# Tuning a helical minibinder against the RelE toxin

The starting design is an 80-residue minibinder that lays two helices, joined by a loop, against a largely helical face of its target, the addiction module toxin RelE from Pseudomonadota.

Target sequence: MKIQILETAELGIRWMKRYFLSNPQLHSADAFHNYNSAKKLLKEHPYTGEKYESHDEVRELNISKTTFSILYTFKLDTIYIMDIRDQRGNRSADALKKYTTELRKKYDL

Starting binder sequence: GTAALRAQMRALYAQINELGRQVDAVEAQLRRENDMDDPELQAELNAIIDSLKAPNREFTRVMQEVERVEREERRRGGPQ

Predicted structure:
Amino acid sequence: MKIQILETAELGIRWMKRYFLSNPQLHSADAFHNYNSAKKLLKEHPYTGEKYESHDEVRELNISKTTFSILYTFKLDTIYIMDIRDQRGNRSADALKKYTTELRKKYDL
Amino acid sequence: GTAALRAQMRALYAQINELGRQVDAVEAQLRRENDMDDPELQAELNAIIDSLKAPNREFTRVMQEVERVEREERRRGGPQ
Repeated sequence: MKIQILETAELGIRWMKRYFLSNPQLHSADAFHNYNSAKKLLKEHPYTGEKYESHDEVRELNISKTTFSILYTFKLDTIYIMDIRDQRGNRSADALKKYTTELRKKYDL
Repeated sequence: GTAALRAQMRALYAQINELGRQVDAVEAQLRRENDMDDPELQAELNAIIDSLKAPNREFTRVMQEVERVEREERRRGGPQ
């Protein structure tokens, strides 16, 4: 199994890392370990995330002990990380559905 | 005052952010190799992440000490 981090996930990854690095009291080491472990879990068990808003092909896996989650899809032998979501962020279900569809079209997922 | 404590916080903050850049570098190397399970790079990544633990704890301790000292100074210098 391979992981490909899509361009659409770069801002979310950067935001998560800056959040913990700018707030050192929030245990950035644990957050970074849990992010790395979540990616490894997806490689071993690609269906472990919950289906995202009834999409058959899009799943979401919480990063343990954080408010962040990995939004991903799995096709053939590759996990495509599409976003890192801050679940405290204000994001409508319709906007997330449109965003997910646009990502899949852009990357032929 | 808290000037020395705040200088210590700035030094810890810089140390923590340098370690964050090192995490980014190892993660970029894992992606370039297309092998997220490379054992030497994973060991290096884990070691760098573990190195954040002590400065994270010390930053928290110093930050709490700054708050404690400032609170005590307000009490002693309360409304005059």

All structures and binding effects here are computed estimates that await testing at the bench.

On the binder's first helix, Tyr13 and Ile16 rest against target Pro24, while Asp24 and Glu27 form salt bridges with target Lys17. From the loop, Asp37 pairs with target Lys43. The second helix sets Ile49 and Leu52 on target Ala29 and Phe32, with Phe59 and Met63 farther along against target Pro24 and Gln25. Its polar residues Gln42, Asp50 and Asn56 hydrogen-bond to target Asn36, His33 and Ser28, respectively.

Every mutation is in the binder, and each mutant is compared with its parent, the best design up to that point.

## 1. Ile16 to Thr, Glu27 to Arg, Leu45 to Tyr

In the first helix, Ile16 covers target Pro24 and Glu27 pairs with target Lys17; in the second, Leu45 just grazes target Asn36. Together, the mutations severely compromise predicted affinity.

The mutant cannot be placed reliably on the target. Arginine facing a lysine could be repulsive, threonine offers proline less nonpolar surface, and tyrosine needs more room, but these effects cannot be separated.

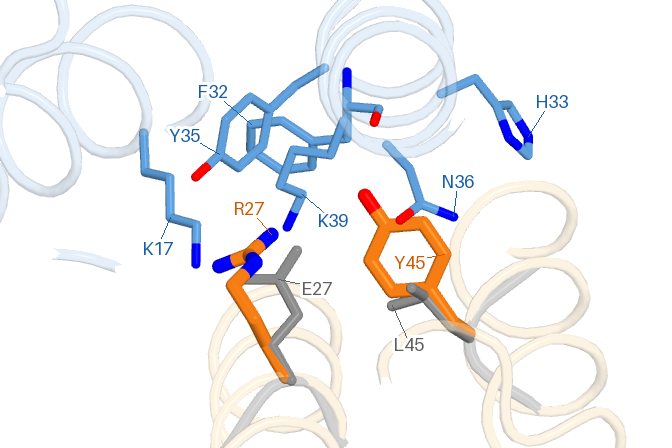
Glu27 to Arg and Leu45 to Tyr are overlaid on the parent's pose near target Lys17 and Asn36, with old side chains gray, new ones orange and target residues blue. Throughout, dashed lines are the polar contacts of just the one model drawn; some don't hold up in repeat predictions, and the text doesn't count them.

## 2. Ile49 to Val

Ile49, on the second helix, nestles among target Ala29, Phe32 and His33. Think of this mutation as a downgrade to predicted binding.

Valine reaches the same residues. It keeps the branched shape but is a carbon shorter, so it probably fills the patch less snugly.

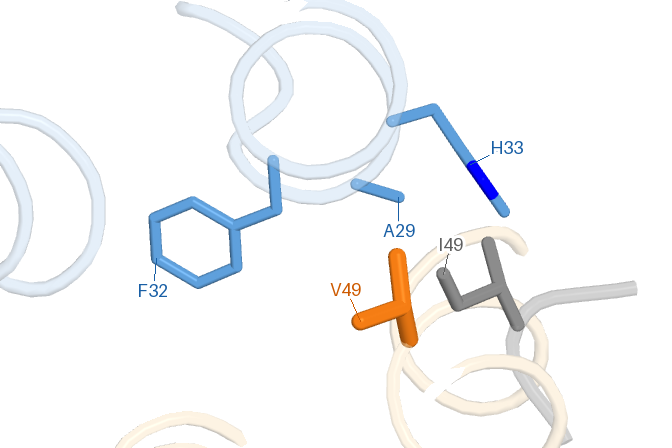
Ile49 to Val is shown against target Ala29, Phe32 and His33.

## 3. Ile16 to Leu, Glu27 to Asp, Ile49 to Lys

Ile16 touches target Pro24, Glu27 pairs with target Lys17, and Ile49 occupies the patch around target Phe32. Grafting these mutations onto the parent greatly loosens its modelled grip.

No dependable binding mode emerges. The first two changes are conservative, so suspicion falls on Lys49, whose charge would be costly to bury, though it is not tested alone.

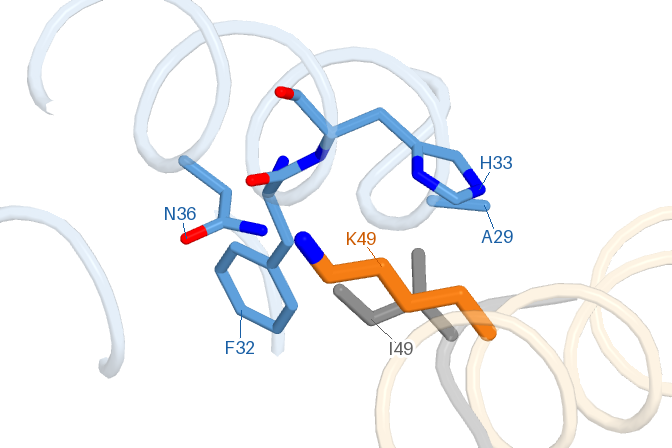
Ile49 to Lys is superimposed on the parent's pose beside target Ala29, Phe32 and His33.

## 4. Glu27 to Gln

The carboxylate of binder Glu27 makes a salt bridge with target Lys17. Per the model, replacing it with an amide sharply impairs recognition of the target.

Gln27 still hydrogen-bonds to that lysine. Losing the charge may contribute in this parent, but so modest a change in contacts does not fully explain so large a drop.

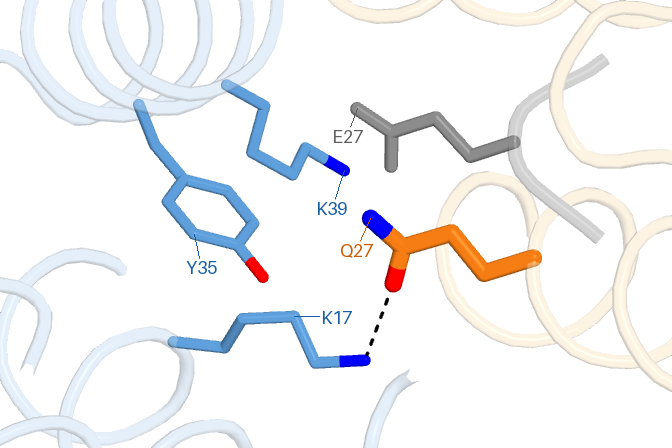
Glu27 to Gln appears with target Lys17, Tyr35 and Lys39.

## 5. Asn56 to Glu

Asn56, on the second helix, hydrogen-bonds to target Ser28. Taken alone, this mutation is predicted to give tighter binding than the parent's.

Glu56 keeps that bond, lies against target His27 and Ser28, and adds hydrogen bonds to the backbone of target Ser28 and Ala29. These residues begin a helix, where backbone NH groups lack their usual partners, so the longer, negatively charged side chain probably caps the helix end. Glu56 is carried forward.

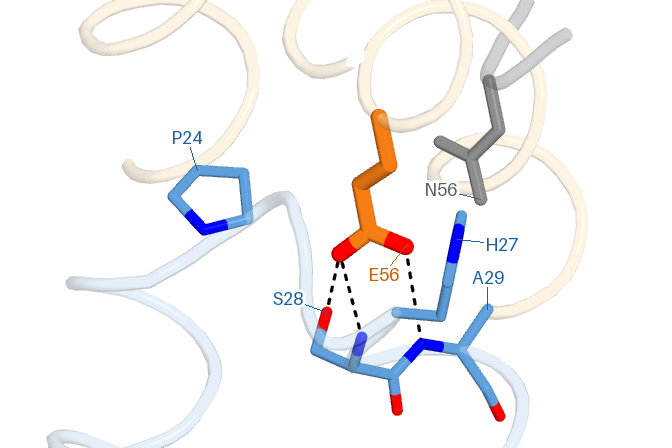
Asn56 to Glu is shown beside target Pro24, His27, Ser28 and Ala29.

## 6. Asp24 to Ala, Ile49 to His, Lys53 to Gln

Binder Asp24 pairs with target Lys17, Ile49 sits against target Ala29, Phe32 and His33, and Lys53 leans on that same alanine. The combination badly compromises computed affinity.

The model finds no convincing arrangement of the complex. Deleting a salt bridge while putting a polar ring into a largely nonpolar patch could account for this, although no single mutation can be blamed.

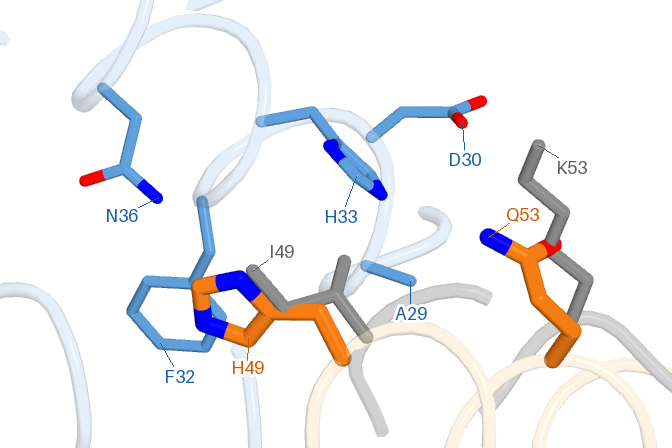
Ile49 to His and Lys53 to Gln are drawn with target Ala29, Asp30, Phe32 and His33.

## 7. Arg6 to Gly

Arg6, early in the first helix, hydrogen-bonds to the backbone of target Lys106. This one is best read as neutral for predicted binding.

Glycine makes no lasting contact, while binder Ile16 picks up target Leu21. The arginine's bond near the target's C-terminus seems dispensable, but with no clear gain the parent stays.

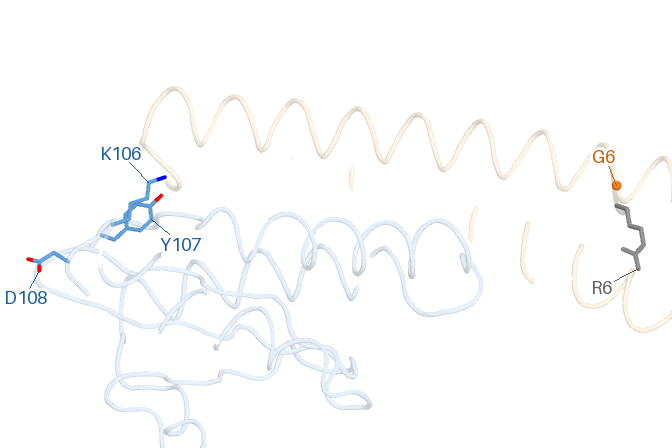
Arg6 to Gly is shown near target Lys106, Tyr107 and Asp108.

## 8. Arg10 to Gln, Arg31 to Leu, Asn46 to Arg

On the first helix, Arg10 touches target Leu109 and Arg31 touches target Ile5; on the second, Asn46 lies against target His33. Putting these mutations into the parent loosens its predicted grip drastically.

The mutant has no trustworthy pose from which to read contacts. A long, charged arginine may fit poorly where the compact Asn46 sat, but that is conjecture.

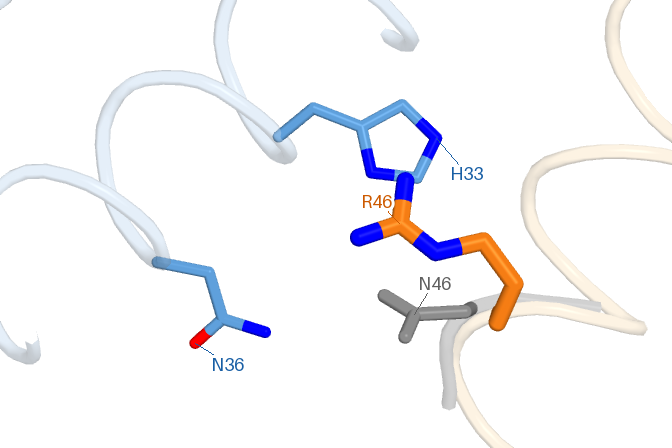
Asn46 to Arg is laid onto the parent's pose next to target His33 and Asn36.

## 9. Tyr13 to Phe, Asp50 to Ala, Glu56 to Met

Binder Tyr13 contacts target Ser22, Pro24, Arg104 and Leu109. Binder Asp50 hydrogen-bonds to target His33, and Glu56 to target Ser28 and Ala29. By the model's account, these mutations strongly impair recognition.

Phe13 keeps its neighbors except target Arg104, Ala50 loses touch, and Met56 lies against target Leu21, Pro24, Ser28 and Ala29 without hydrogen bonding. Binder Asn46 leaves target His33 and replaces Gln42 as the partner of target Asn36, while Ile49 loses target Ala29. The missing polar bonds are a plausible cause, with each mutation's share unknown.

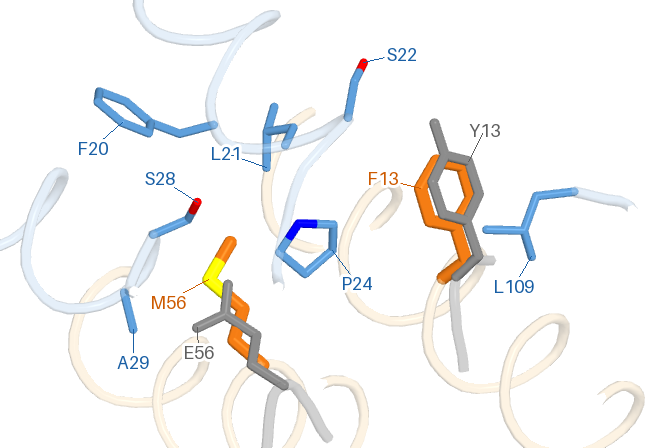
Glu56 to Met and Tyr13 to Phe appear among target Leu21, Ser22, Pro24, Ser28, Ala29 and Leu109.

## 10. Glu56 to Met

Binder Glu56 holds target Ser28 and the adjoining backbone through its carboxylate. With this mutation alone, the design is expected to bind far less tightly than the parent.

Met56 makes only packing contacts, with target Pro24, Ser28 and Ala29, and binder Leu52 and Lys53 both come off that alanine. New contacts from binder Val23 to target Phe32 and binder Arg31 to target Glu10 do not compensate. Methionine has the reach, so the site apparently needs a good hydrogen-bond acceptor.

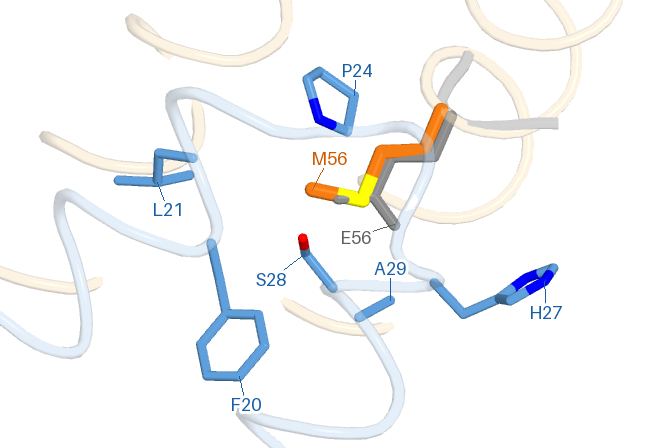
Glu56 to Met is shown with target Pro24, His27, Ser28 and Ala29.

## 11. Arg10 to Tyr

Binder Arg10 rests on Leu109, the target's last residue. The mutation spares predicted affinity.

Tyr10 finds no steady partner, which suggests that this peripheral contact contributes little. The parent keeps its arginine.

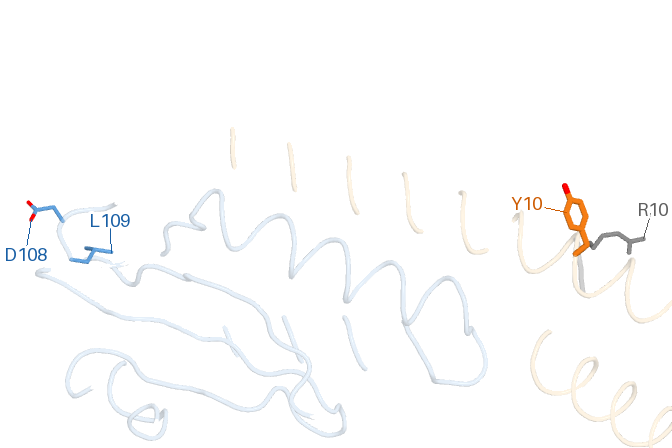
Arg10 to Tyr is drawn near target Asp108 and Leu109.

## 12. Arg31 to Lys, Lys53 to Ala, Glu56 to Asn

Binder Arg31 lies on target Ile5, Lys53 on target Ala29, and Glu56 at the start of the target helix bearing that alanine. Think of this set as a major downgrade to modelled binding.

Lys31 forms a salt bridge with target Glu10, but Ala53 scarcely reaches target Ala29, and binder Gln42 lets go of target Asn36. Asn56 bonds to target Ser28 without the backbone contacts. Undoing the earlier gain at position 56 probably explains part of the loss.

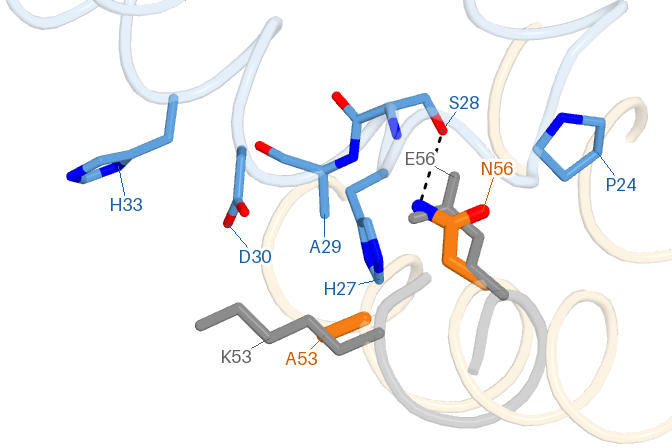
Glu56 to Asn and Lys53 to Ala are shown by target His27, Ser28 and Ala29.

## 13. Asn17 to Ser, Asn46 to Lys, Glu67 to Lys

Binder Asn17 brushes target Leu21, and Asn46 sits against target His33. Late in the second helix, Glu67 pairs with target Lys106 and hydrogen-bonds to target Tyr107. Grafting these mutations onto the parent loosens its computed grip.

Ser17 and Lys67 make no persistent contacts, Lys46 only skims target His33, and binder Gln42 loses target Asn36. Poorer packing at position 46 and charge reversal opposite target Lys106 could both contribute.

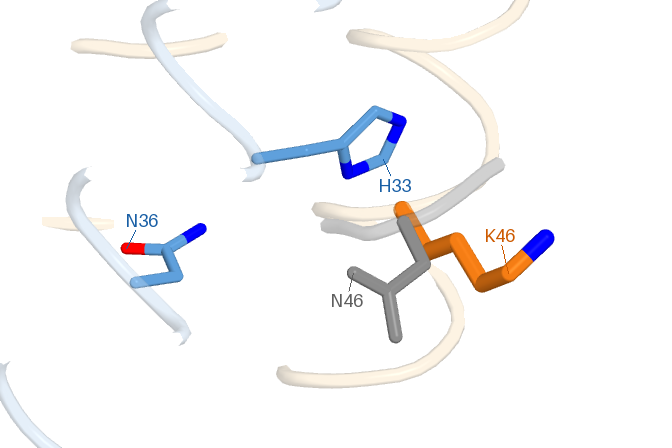
Asn46 to Lys appears beside target His33 and Asn36.

## 14. Asn17 to Gln, Arg31 to Ile, Met36 to Glu

Binder Asn17 hardly reaches target Leu21. Arg31 and the loop residue Met36 lie against a target strand, on its Ile5 and Ile3, respectively. Per the model, these mutations enhance recognition of the target.

Gln17 now presses against target Leu21 and hydrogen-bonds to its backbone. Ile31 contacts target Ile5 and Glu10, and Glu36 keeps target Ile3 while adding a salt bridge to target Lys39. Binder Leu52 trades target Ala29 for Leu21, and binder Gln42 releases target Asn36. Longer reach, nonpolar packing and charge pairing may each help, but the credit belongs to the set. All three mutations are carried forward.

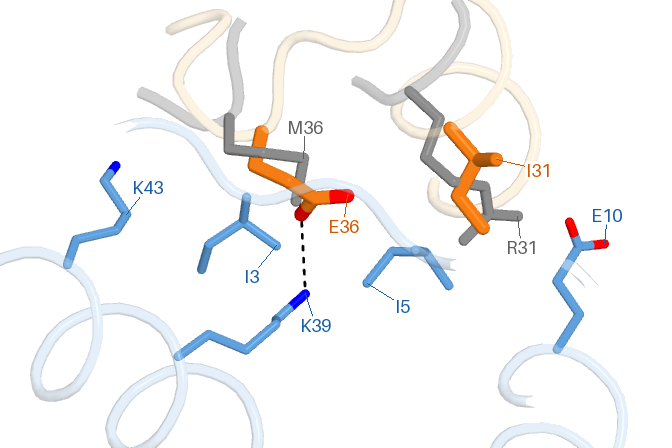
Met36 to Glu and Arg31 to Ile are shown with target Ile3, Ile5, Glu10 and Lys39.

## 15. Leu45 to Ser

Leu45, on the second helix, makes only glancing contact with target Asn36. In the prediction, this mutant binds about as tightly as the parent.

Ser45 has no stable contact, while binder Asn34 meets target Gln4 and binder Glu36 meets target Ile5. The leucine probably buries too little against the target to matter. The parent is retained.

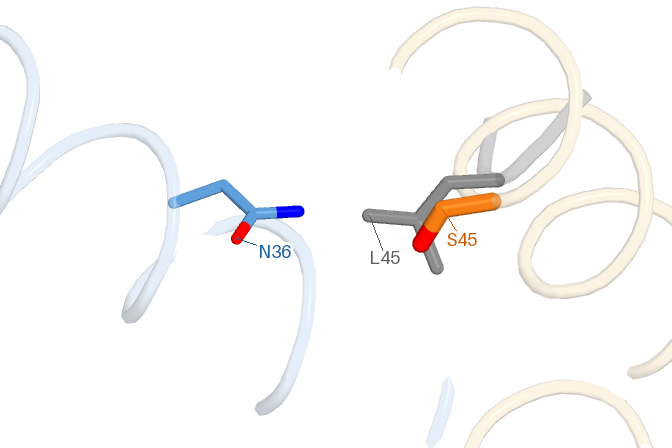
Leu45 to Ser is drawn next to target Asn36.

## 16. Glu27 to Ser

Binder Glu27 still forms its salt bridge with target Lys17. The mutation leaves computed affinity essentially intact, and the parent stays.

Ser27 hydrogen-bonds to the lysine, and binder Glu36 gains target Ile5. Charge at position 27 therefore seems unnecessary here, although glutamine, with the same kind of bond, fared badly earlier. Either serine's small size or the interactions acquired since could explain the difference; the contacts do not settle it.

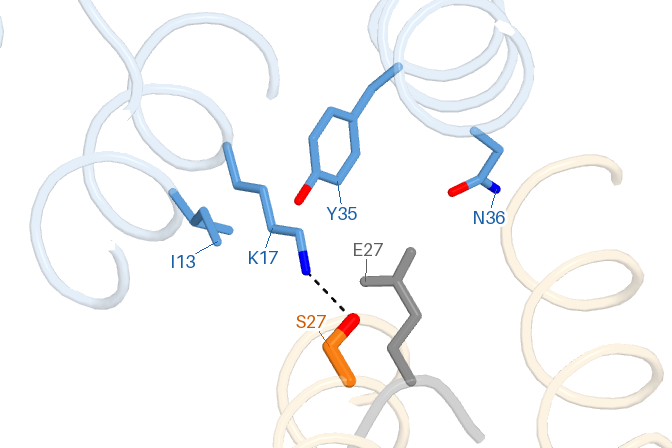
Glu27 to Ser is shown among target Ile13, Lys17, Tyr35 and Asn36.

## 17. Glu27 to Asp

This mutation shortens the binder acid facing target Lys17 by a methylene. Think of it as neutral for predicted binding.

Asp27 keeps the salt bridge, presumably because the flexible lysine can adjust. Binder Arg6, Met9 and Arg10 also pick up target Lys106, Tyr107 and Leu109, respectively, with no evident net benefit. The parent keeps Glu27.

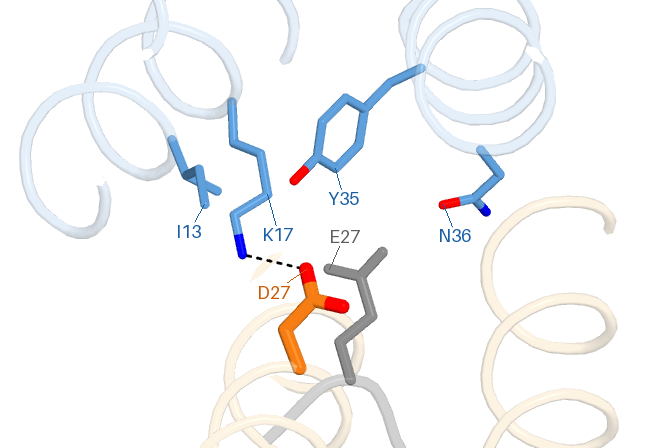
Glu27 to Asp appears with target Ile13, Lys17, Tyr35 and Asn36.

## The final design and what RelE wants

The best design is mutant 14, which combines Asn56 to Glu with Asn17 to Gln, Arg31 to Ile and Met36 to Glu. It is predicted to bind far better than the start, and its interface is modelled with confidence.

Final binder sequence: GTAALRAQMRALYAQIQELGRQVDAVEAQLIRENDEDDPELQAELNAIIDSLKAPEREFTRVMQEVERVEREERRRGGPQ

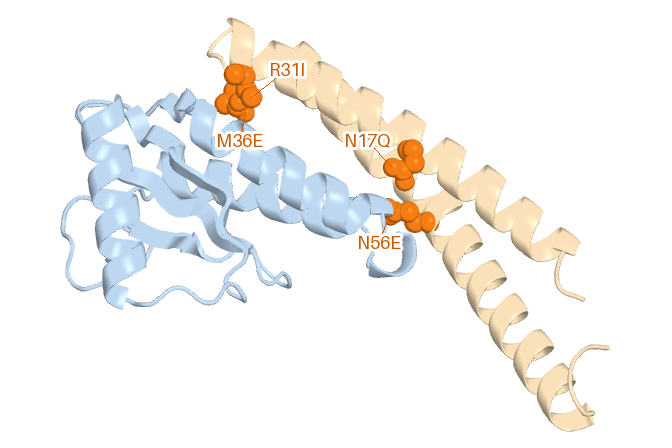
The whole final complex shows the target in pale blue and the binder in pale orange, with side chains that differ from the start as orange spheres.

The predictions most clearly favor glutamate at binder position 56, where it can accept hydrogen bonds from the backbone of target Ser28 and Ala29; asparagine does worse and methionine far worse. At position 49 they favor a nonpolar side chain large enough to cover target Ala29, Phe32 and His33, with isoleucine ahead of valine. Binder Tyr13, Ile16 and Phe59 around target Pro24, and Leu52 on target Leu21 and Phe32, extend the nonpolar surface, though none is tested alone.

The favored design also answers the target's lysines with acids: Asp24 and Glu27 for target Lys17, Glu36 for target Lys39, and Asp37 for target Lys43. Position 27 tolerates aspartate or serine in the final design, although glutamine is costly in the starting one. Binder Gln17, Ile31 and Glu36 are favored as a group, engaging target Leu21 and the target's N-terminal strand. Binder positions 6, 10 and 45 appear to have room for change.

The predictions argue against shrinking Ile49 or removing the carboxylate of Glu56. More tentatively, because these changes come only in combination, they argue against lysine or histidine at binder position 49 and positive charge at positions 27, 46 and 67.